# Designing a minibinder against a Bacteroidota LEA-2 domain protein

Target sequence: MRYLLLCCSILMAAACSVQSPQYKGYSPFTIDKEEAGPVIHTGVLLHNPNPIGVSLRNAELKVTVNSVELGDISLDESVRIKRKQDFMLPVTFRTTYSSLSGAALANLPAILSGSPIPLTVEGELRVRKWLFFHKTFAVDYQDKIDLKDIQL

Starting binder sequence: GKEKILIIAFLLGIAVAIGDDYLIRYYAKSRRLRRFARYLRRKTRGYSIKERFEIAFRELFDYLQ

Computed backbone of the complex, before any changes:
Amino acid sequence: MRYLLLCCSILMAAACSVQSPQYKGYSPFTIDKEEAGPVIHTGVLLHNPNPIGVSLRNAELKVTVNSVELGDISLDESVRIKRKQDFMLPVTFRTTYSSLSGAALANLPAILSGSPIPLTVEGELRVRKWLFFHKTFAVDYQDKIDLKDIQL
Amino acid sequence: GKEKILIIAFLLGIAVAIGDDYLIRYYAKSRRLRRFARYLRRKTRGYSIKERFEIAFRELFDYLQ
């Protein structure tokens, strides 16, 4: 989860040709249960270091782990990102028990040995500046999850 | 936090699906949780590994909340 939250902050900067938002943390999780799987709600805490702001209208990101689609991240509501200020992105991650089992089986040797697991985040960000400037930015982020940080 | 619940359910779900008692003892630190995990291993006997994980993860996720 931490890696997915960091991905959102990094990708904002790349899409806008401005300094990336600075990741500051996340709010406590709220976890709902739906028939298909867990639904995780959190807020990504960020700082906009730029002298300009925008409105983030929509974010839809697909999360893939070692070629297995794990679920999607969506923005719960539009967020006005003010210049040189902290802001929070209310996001929801949806997965399924079937997707989780697929990911577990596909990565079983790596999980048991503690090897890094490939992570891909792809999707779109829709931003608005004023009433008439709307732009969609593509997101394509790749990283590796280090399972050595998991503590039991 | 609640992220630990997801991680423990995931790893212990794998242990149950494989049917390995050593992994169950490794991931389930409390006696109550180990007993529940061993119950789930019995309950899911005969299913495929994928199905065993799905059932076990769901049950563990409910239990740990």

The target is a late embryogenesis abundant protein with an LEA-2 subgroup domain, possibly represented here by just one domain. The site combines a largely hydrophobic helical stretch from Tyr97 to Leu112, strands and loops from Tyr26 to Ile40, and the tail around Ile150. The 65-residue binder meets it mainly through helices 1 and 4.

All structures here are modeled, so every effect on binding is a prediction and not a measurement. Each trial mutates the current lead, meaning the best binder so far.

## Trial 1

What does Glu3Asn do in helix 1?

Prediction: Binding is weaker, and the starting design remains the lead. Glu3 hydrogen-bonds to target Tyr26 and rests against target Phe29, whereas asparagine keeps only the Phe29 contact. Glutamate's longer reach or negative charge may suit this edge of the site.

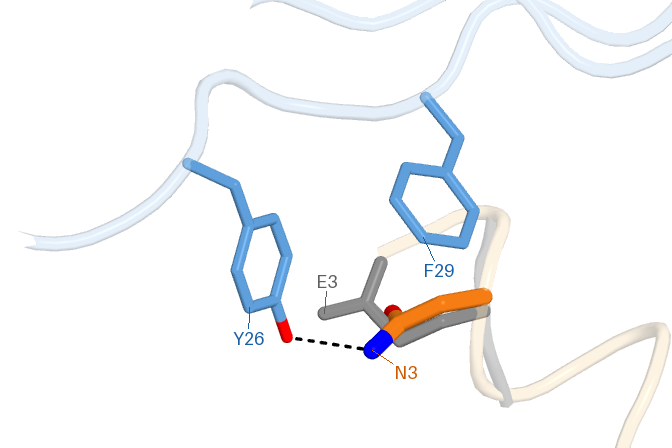
Glu3Asn beside target Tyr26 and Phe29, with the old side chain in gray, the new one in orange and target residues in blue. Only one of the repeated predictions is pictured each time, with dashes for its possible hydrogen bonds; the discussion ignores those that don't recur across predictions.

## Trial 2

How does Phe53Leu fare in helix 4?

Prediction: The variant is superior by the score and becomes the current lead. Phe53 lies against target Leu100, Ser101 and Ala104; leucine keeps the last two and trades Leu100 for Leu105. Elsewhere, binder Lys2 and Leu6 gain contact with target Phe29, while binder Leu11 and Ile18 lose target Leu152 and Leu108, respectively. A smaller, branched hydrophobic group may let the helices settle together more comfortably.

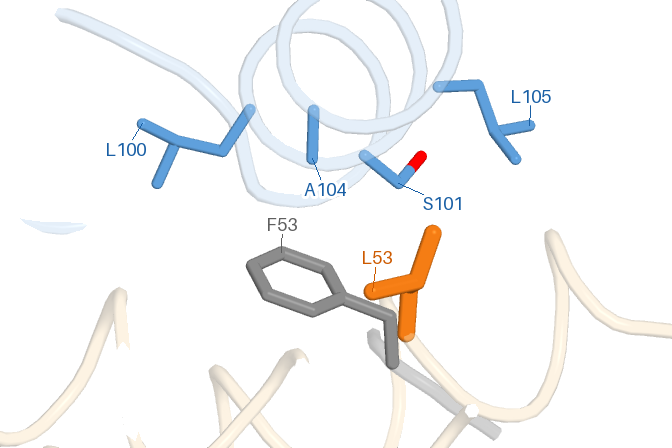
Phe53Leu with target Leu100, Ser101, Ala104 and Leu105.

## Trial 3

What follows from Lys4Arg + Glu54Val?

Prediction: The pair is far inferior by the score and is dropped. Lys4 only grazes target Gln151, while Glu54 lies against target Tyr97 and Ser98 and hydrogen-bonds to Ser101. The variant cannot be placed reliably on the target, so its contacts are unknown. Valine lacks a hydrogen-bonding side chain and is less at home in helices, making it a plausible cause, but neither mutation is tested alone.

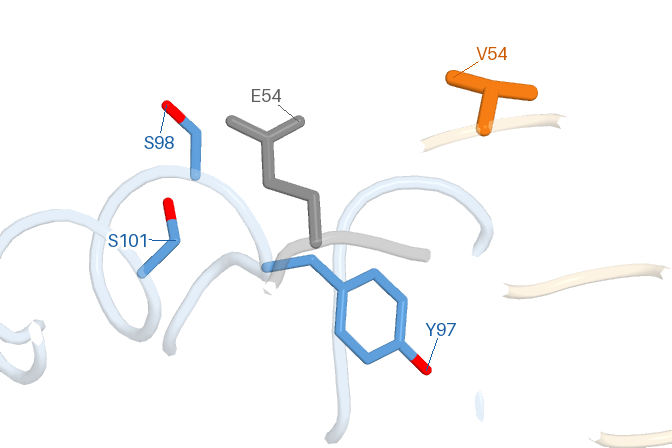
Glu54Val near target Tyr97, Ser98 and Ser101, with the variant laid onto the earlier design's pose.

## Trial 4

What does Glu3Asn do now that the lead carries Leu53?

Prediction: Binding is again weaker, and Glu3 stays. Asparagine touches target Phe29 but gives up both the hydrogen bond and the packing with target Tyr26. Across the interface, binder Arg58 also loses its hydrogen bond to the backbone of target Glu35.

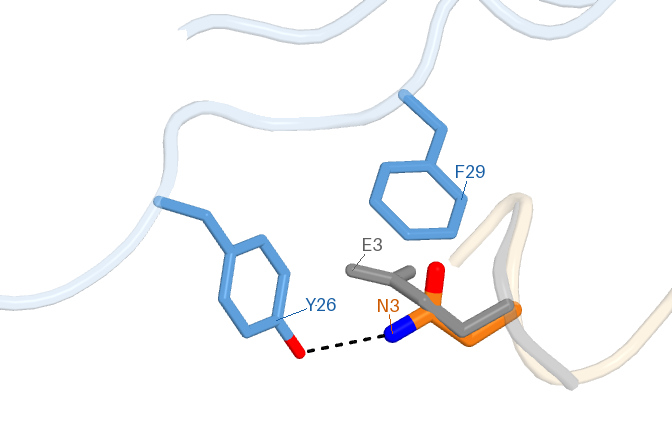
Glu3Asn with target Tyr26 and Phe29.

## Trial 5

How does helix 1 respond to Leu6Asn?

Prediction: Binding is much weaker, so the lead keeps Leu6. Leucine nestles among target Phe29, Ile31 and Ile40, while asparagine reaches only Ile31. Binder Lys2 loses its hold on target Ile31 as well. A small polar amide probably covers this hydrophobic patch poorly, and new contacts from helix 4 to target Ser101 do not compensate.

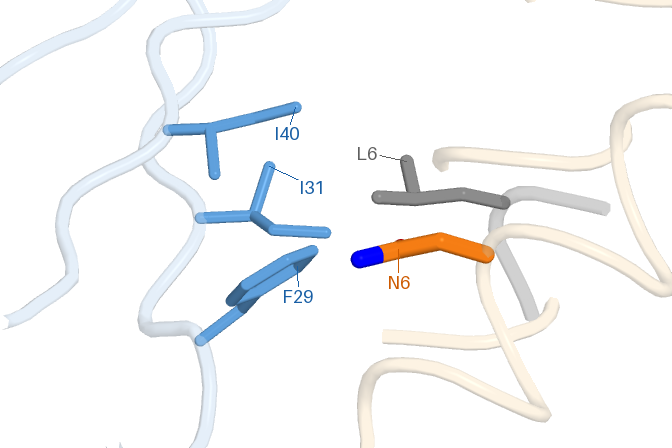
Leu6Asn with target Phe29, Ile31 and Ile40.

## Trial 6

What is the effect of Leu64Ile, at the end of helix 4?

Prediction: The score is essentially unchanged, and the lead stays as it is. Neither side chain touches the target consistently, so exchanging these similar hydrophobic residues probably leaves the interface undisturbed.

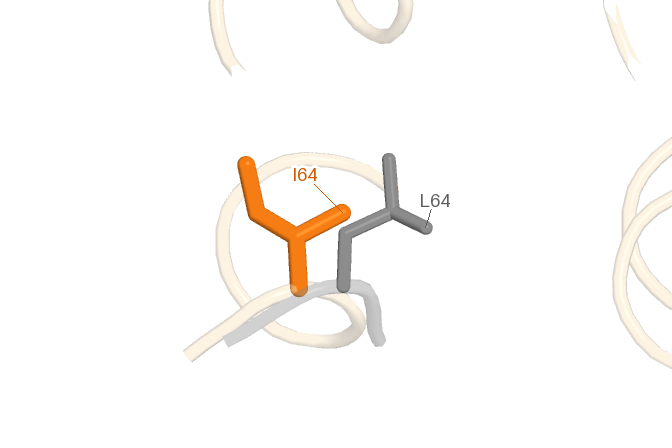
Leu64Ile, with no target residue close enough to be drawn.

## Trial 7

What happens with Ile14Arg in helix 1?

Prediction: The variant is far inferior by the score and is set aside. Ile14 sits against target Ala104 and Ile111, and arginine retains only Ile111. Nearby, binder Phe10 loses target Ile111 and binder Ile18 loses target Leu112. A long, charged side chain seems to fit poorly against this hydrophobic surface and to unsettle its neighbors.

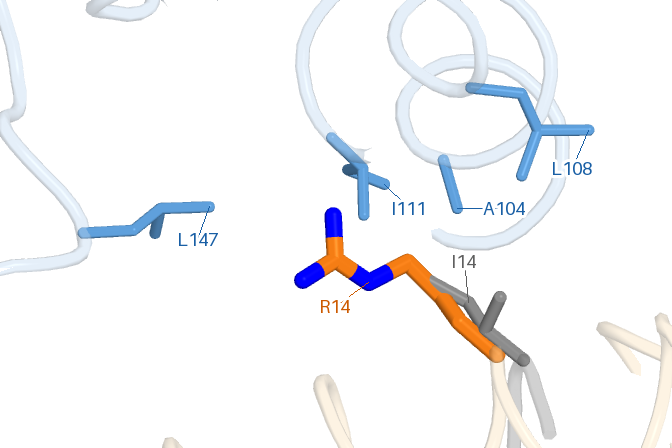
Ile14Arg with target Ala104, Leu108, Ile111 and Leu147.

## Trial 8

How does Ile14Phe fare at the same position?

Prediction: Here too binding is much weaker, and Ile14 is retained. The ring keeps target Ile111 and reaches Leu108 and Leu112, but leaves Ala104, and binder Ile18 again loses target Leu112. Taken with arginine, this suggests that position 14 needs a compact shape, and that hydrophobicity alone is insufficient.

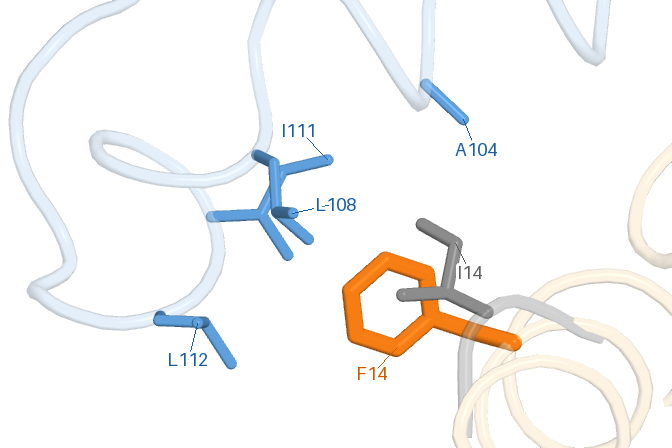
Ile14Phe with target Ala104, Leu108, Ile111 and Leu112.

## Trial 9

What does Ile49Val do in helix 4?

Prediction: Binding is about the same, and the mutation is not adopted. Ile49 rests on target Leu105, which the shorter valine merely brushes. Binder Lys50 also loses contact with that leucine, so close packing at this spot appears to matter little.

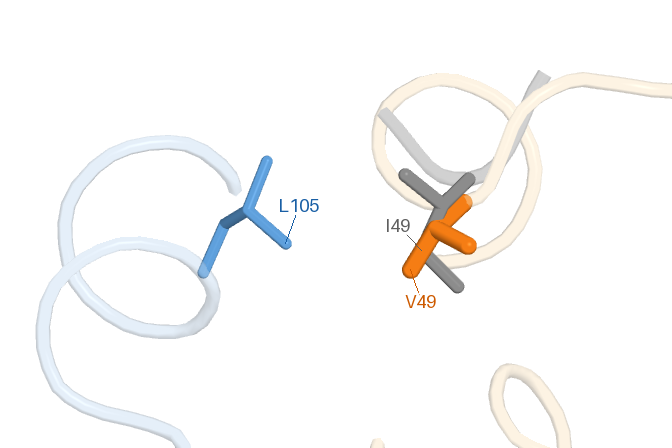
Ile49Val beside target Leu105.

## Trial 10

What comes of Glu3Asn + Ile7Arg?

Prediction: The pair is inferior by the score, leaving the lead unchanged. Asn3 keeps target Phe29 but loses Tyr26. Arg7 lies against target Ile150 as isoleucine does, presumably through the hydrocarbon part of its side chain. Glu3Asn alone also lowers the score, so the setback need not involve arginine.

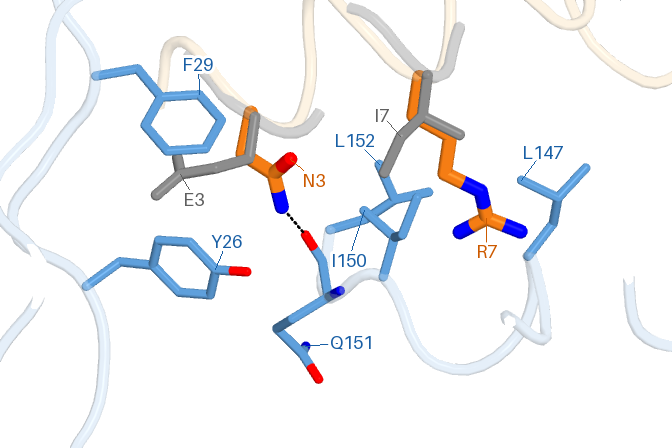
Glu3Asn + Ile7Arg with target Tyr26, Phe29, Ile150 and Leu152.

## Trial 11

How does the binder's C-terminal end respond to Phe61Asn + Gln65Glu?

Prediction: Binding is weaker, and neither mutation is kept. Phe61 covers target Pro38, Tyr97 and Leu100; Asn61 abandons these and makes a backbone hydrogen bond to target Lys33. Gln65 only skims target Ile31, whereas Glu65 rests against Lys33. The new contacts may not repay the lost aromatic packing, although the two mutations cannot be judged separately.

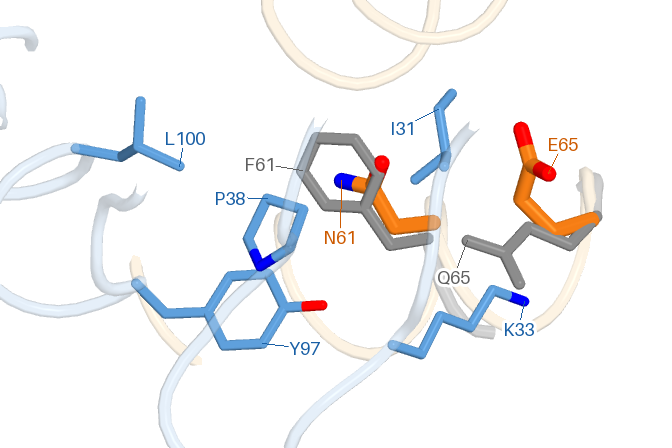
Phe61Asn + Gln65Glu with target Ile31, Lys33, Pro38, Tyr97 and Leu100.

## Trial 12

What does the charge reversal Lys50Glu do in helix 4?

Prediction: The score stays roughly level, and the lead retains Lys50. Lysine hydrogen-bonds to target Ser98 and Ser101 and lies along Leu105, while Glu50 has only a backbone hydrogen bond to Ser101. Binder Gln65 gains a hydrogen bond to the backbone of target Ile31. The lysine's network appears dispensable, perhaps because water can satisfy the serines just as well.

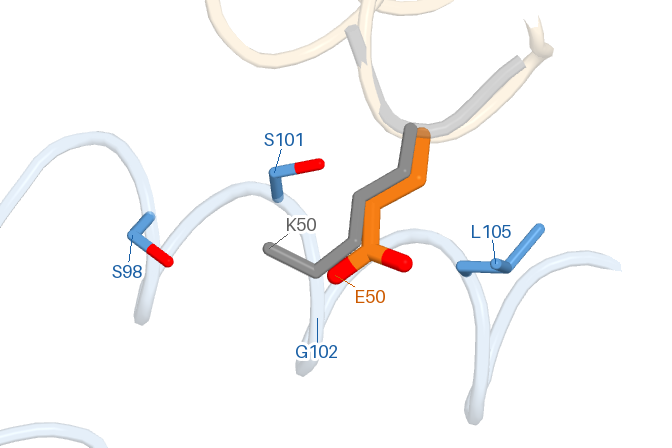
Lys50Glu with target Ser98, Ser101, Gly102 and Leu105.

## Trial 13

What is the effect of Ile7Arg + Tyr26Lys, the latter in the binder's helix 2?

Prediction: Binding is stronger, and both mutations enter the current lead. Arg7 preserves the contact with target Ile150, which binder Leu11 now also touches, while binder Phe57 loses target Tyr97. Binder position 26 has no lasting target contact as either tyrosine or lysine. Added positive charge might complement acidic groups such as target Asp149, but no new salt bridge appears, and neither mutation can take the credit alone.

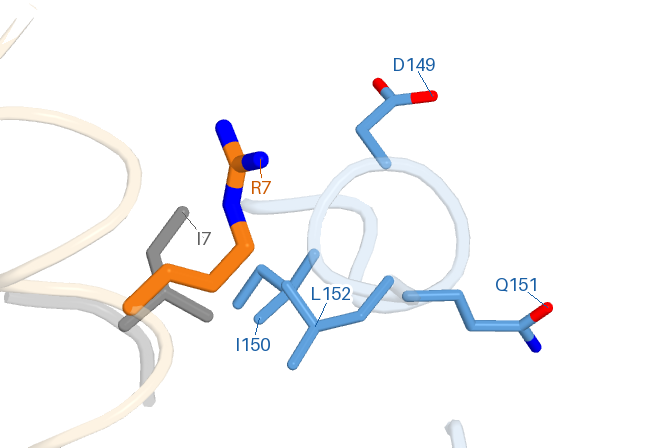
Ile7Arg with target Asp149, Ile150, Gln151 and Leu152.

## Trial 14

How does the new lead respond to Glu3Asn + Ile5Tyr?

Prediction: This variant is far inferior by the score and is discarded. In this lead, Glu3 touches target Tyr26 and Phe29 without a hydrogen bond, and Asn3 keeps only Phe29. Binder Lys50 loses its packing against target Ser101. Neither Ile5 nor Tyr5 engages the target steadily, so the contacts do not explain so large a drop.

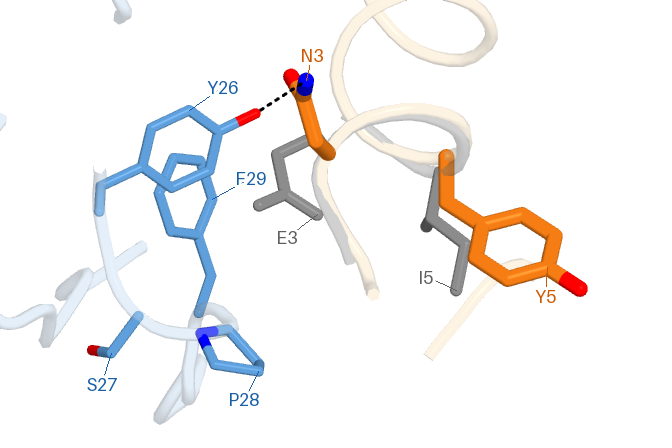
Glu3Asn + Ile5Tyr with target Tyr26, Ser27, Pro28 and Phe29.

## Trial 15

What does Glu3Asn do by itself in this lead?

Prediction: Binding is weaker, so Glu3 remains. Asn3 keeps target Phe29 and now hydrogen-bonds to target Tyr26, though it no longer packs against that ring. The bond alone is therefore not enough, and glutamate's length, charge or greater helix preference may be what counts. This drop is smaller than in trial 14, suggesting that Ile5Tyr adds a cost of its own there.

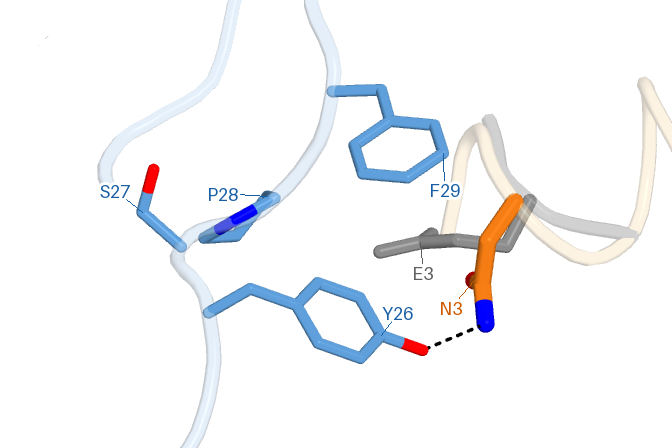
Glu3Asn with target Tyr26, Ser27, Pro28 and Phe29.

## Trial 16

What happens when Glu3Asn + Tyr39Lys alters helices 1 and 3?

Prediction: The result is inferior by the score, and the lead stands. Asn3 holds target Phe29 but loses Tyr26, and binder position 39 makes no regular target contact before or after. The outcome resembles Glu3Asn alone, with no clear effect from Lys39.

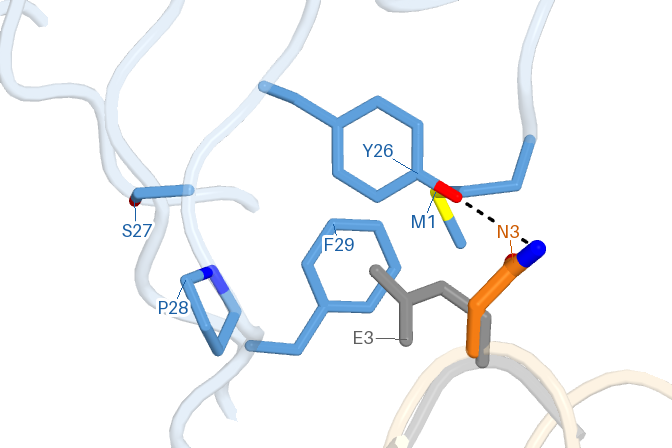
Glu3Asn with target Tyr26, Ser27, Pro28 and Phe29.

## Trial 17

How does Glu3Asn + Ile49Val fare?

Prediction: Binding comes out weaker, and the pair is not carried forward. Asn3 keeps target Phe29 and exchanges Tyr26 for Leu152, while binder Leu11 loses target Ile150. Val49 preserves the contact with target Leu105. Since Ile49Val alone makes little difference in trial 9, Glu3Asn is the likelier cause.

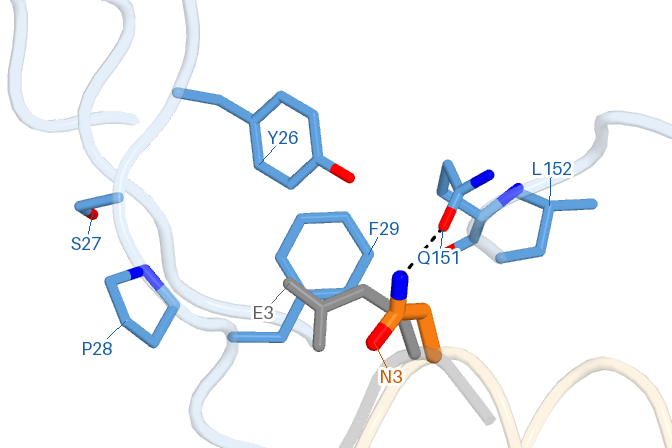
Glu3Asn with target Tyr26, Phe29, Gln151 and Leu152.

## Trial 18

What does Phe10Asn do in helix 1?

Prediction: Binding is much weaker, and Phe10 is kept. The ring spans target Ala104 and Ile111, whereas asparagine makes no sustained target contact. The small polar group probably leaves this hydrophobic surface uncovered, and a new contact between binder Gln65 and target Lys33 does not make up for it.

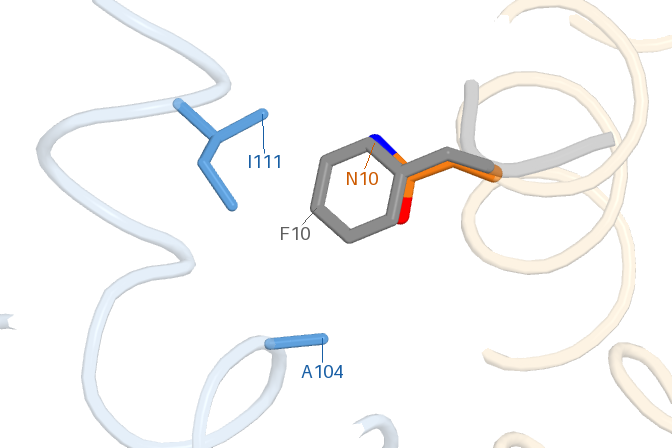
Phe10Asn with target Ala104 and Ile111.

## The final design

The best design is the lead from trial 13, carrying Ile7Arg + Tyr26Lys + Phe53Leu. Its predicted binding is much stronger than that of the starting design, and its interface is modeled with confidence.

Final binder sequence: GKEKILRIAFLLGIAVAIGDDYLIRKYAKSRRLRRFARYLRRKTRGYSIKERLEIAFRELFDYLQ

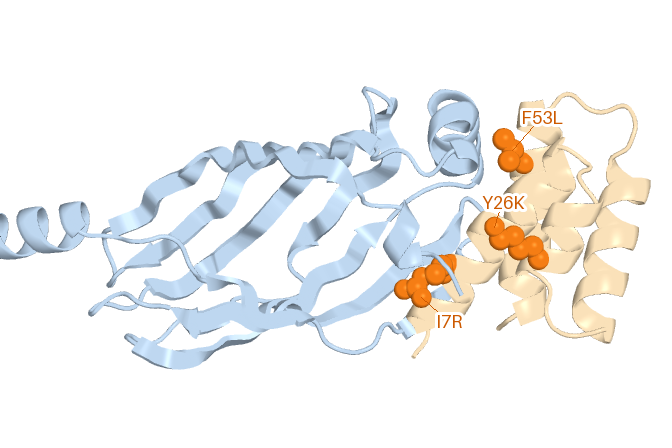
The whole final complex, with the target in pale blue, the binder in pale orange and the side chains that differ from the start as orange spheres.

## What this target wants from a binder

The predictions favor well-fitted hydrophobic side chains on helix 1: Leu6 against target Phe29, Ile31 and Ile40, Phe10 across target Ala104 and Ile111, and a compact Ile14 beside target Ile111. On helix 4, they prefer leucine to phenylalanine at position 53, facing target Ser101, Ala104 and Leu105.

The rest of helix 4 is less directly tested. Keeping Glu54 by target Tyr97 and Ser98, and aromatic Phe61 by target Pro38 and Tyr97, looks prudent, though both are changed only in pairs. Binder Phe57, Arg58 and Asp62, the last forming a salt bridge with target Lys33, also contact the target but are never varied.

At the edges, the predictions favor glutamate at binder position 3, and Arg7 together with Lys26. Binder positions 49, 50 and 64 tolerate the replacements tried. The changes to avoid are asparagine at positions 3, 6 and 10, arginine or phenylalanine at 14, and probably tyrosine at 5.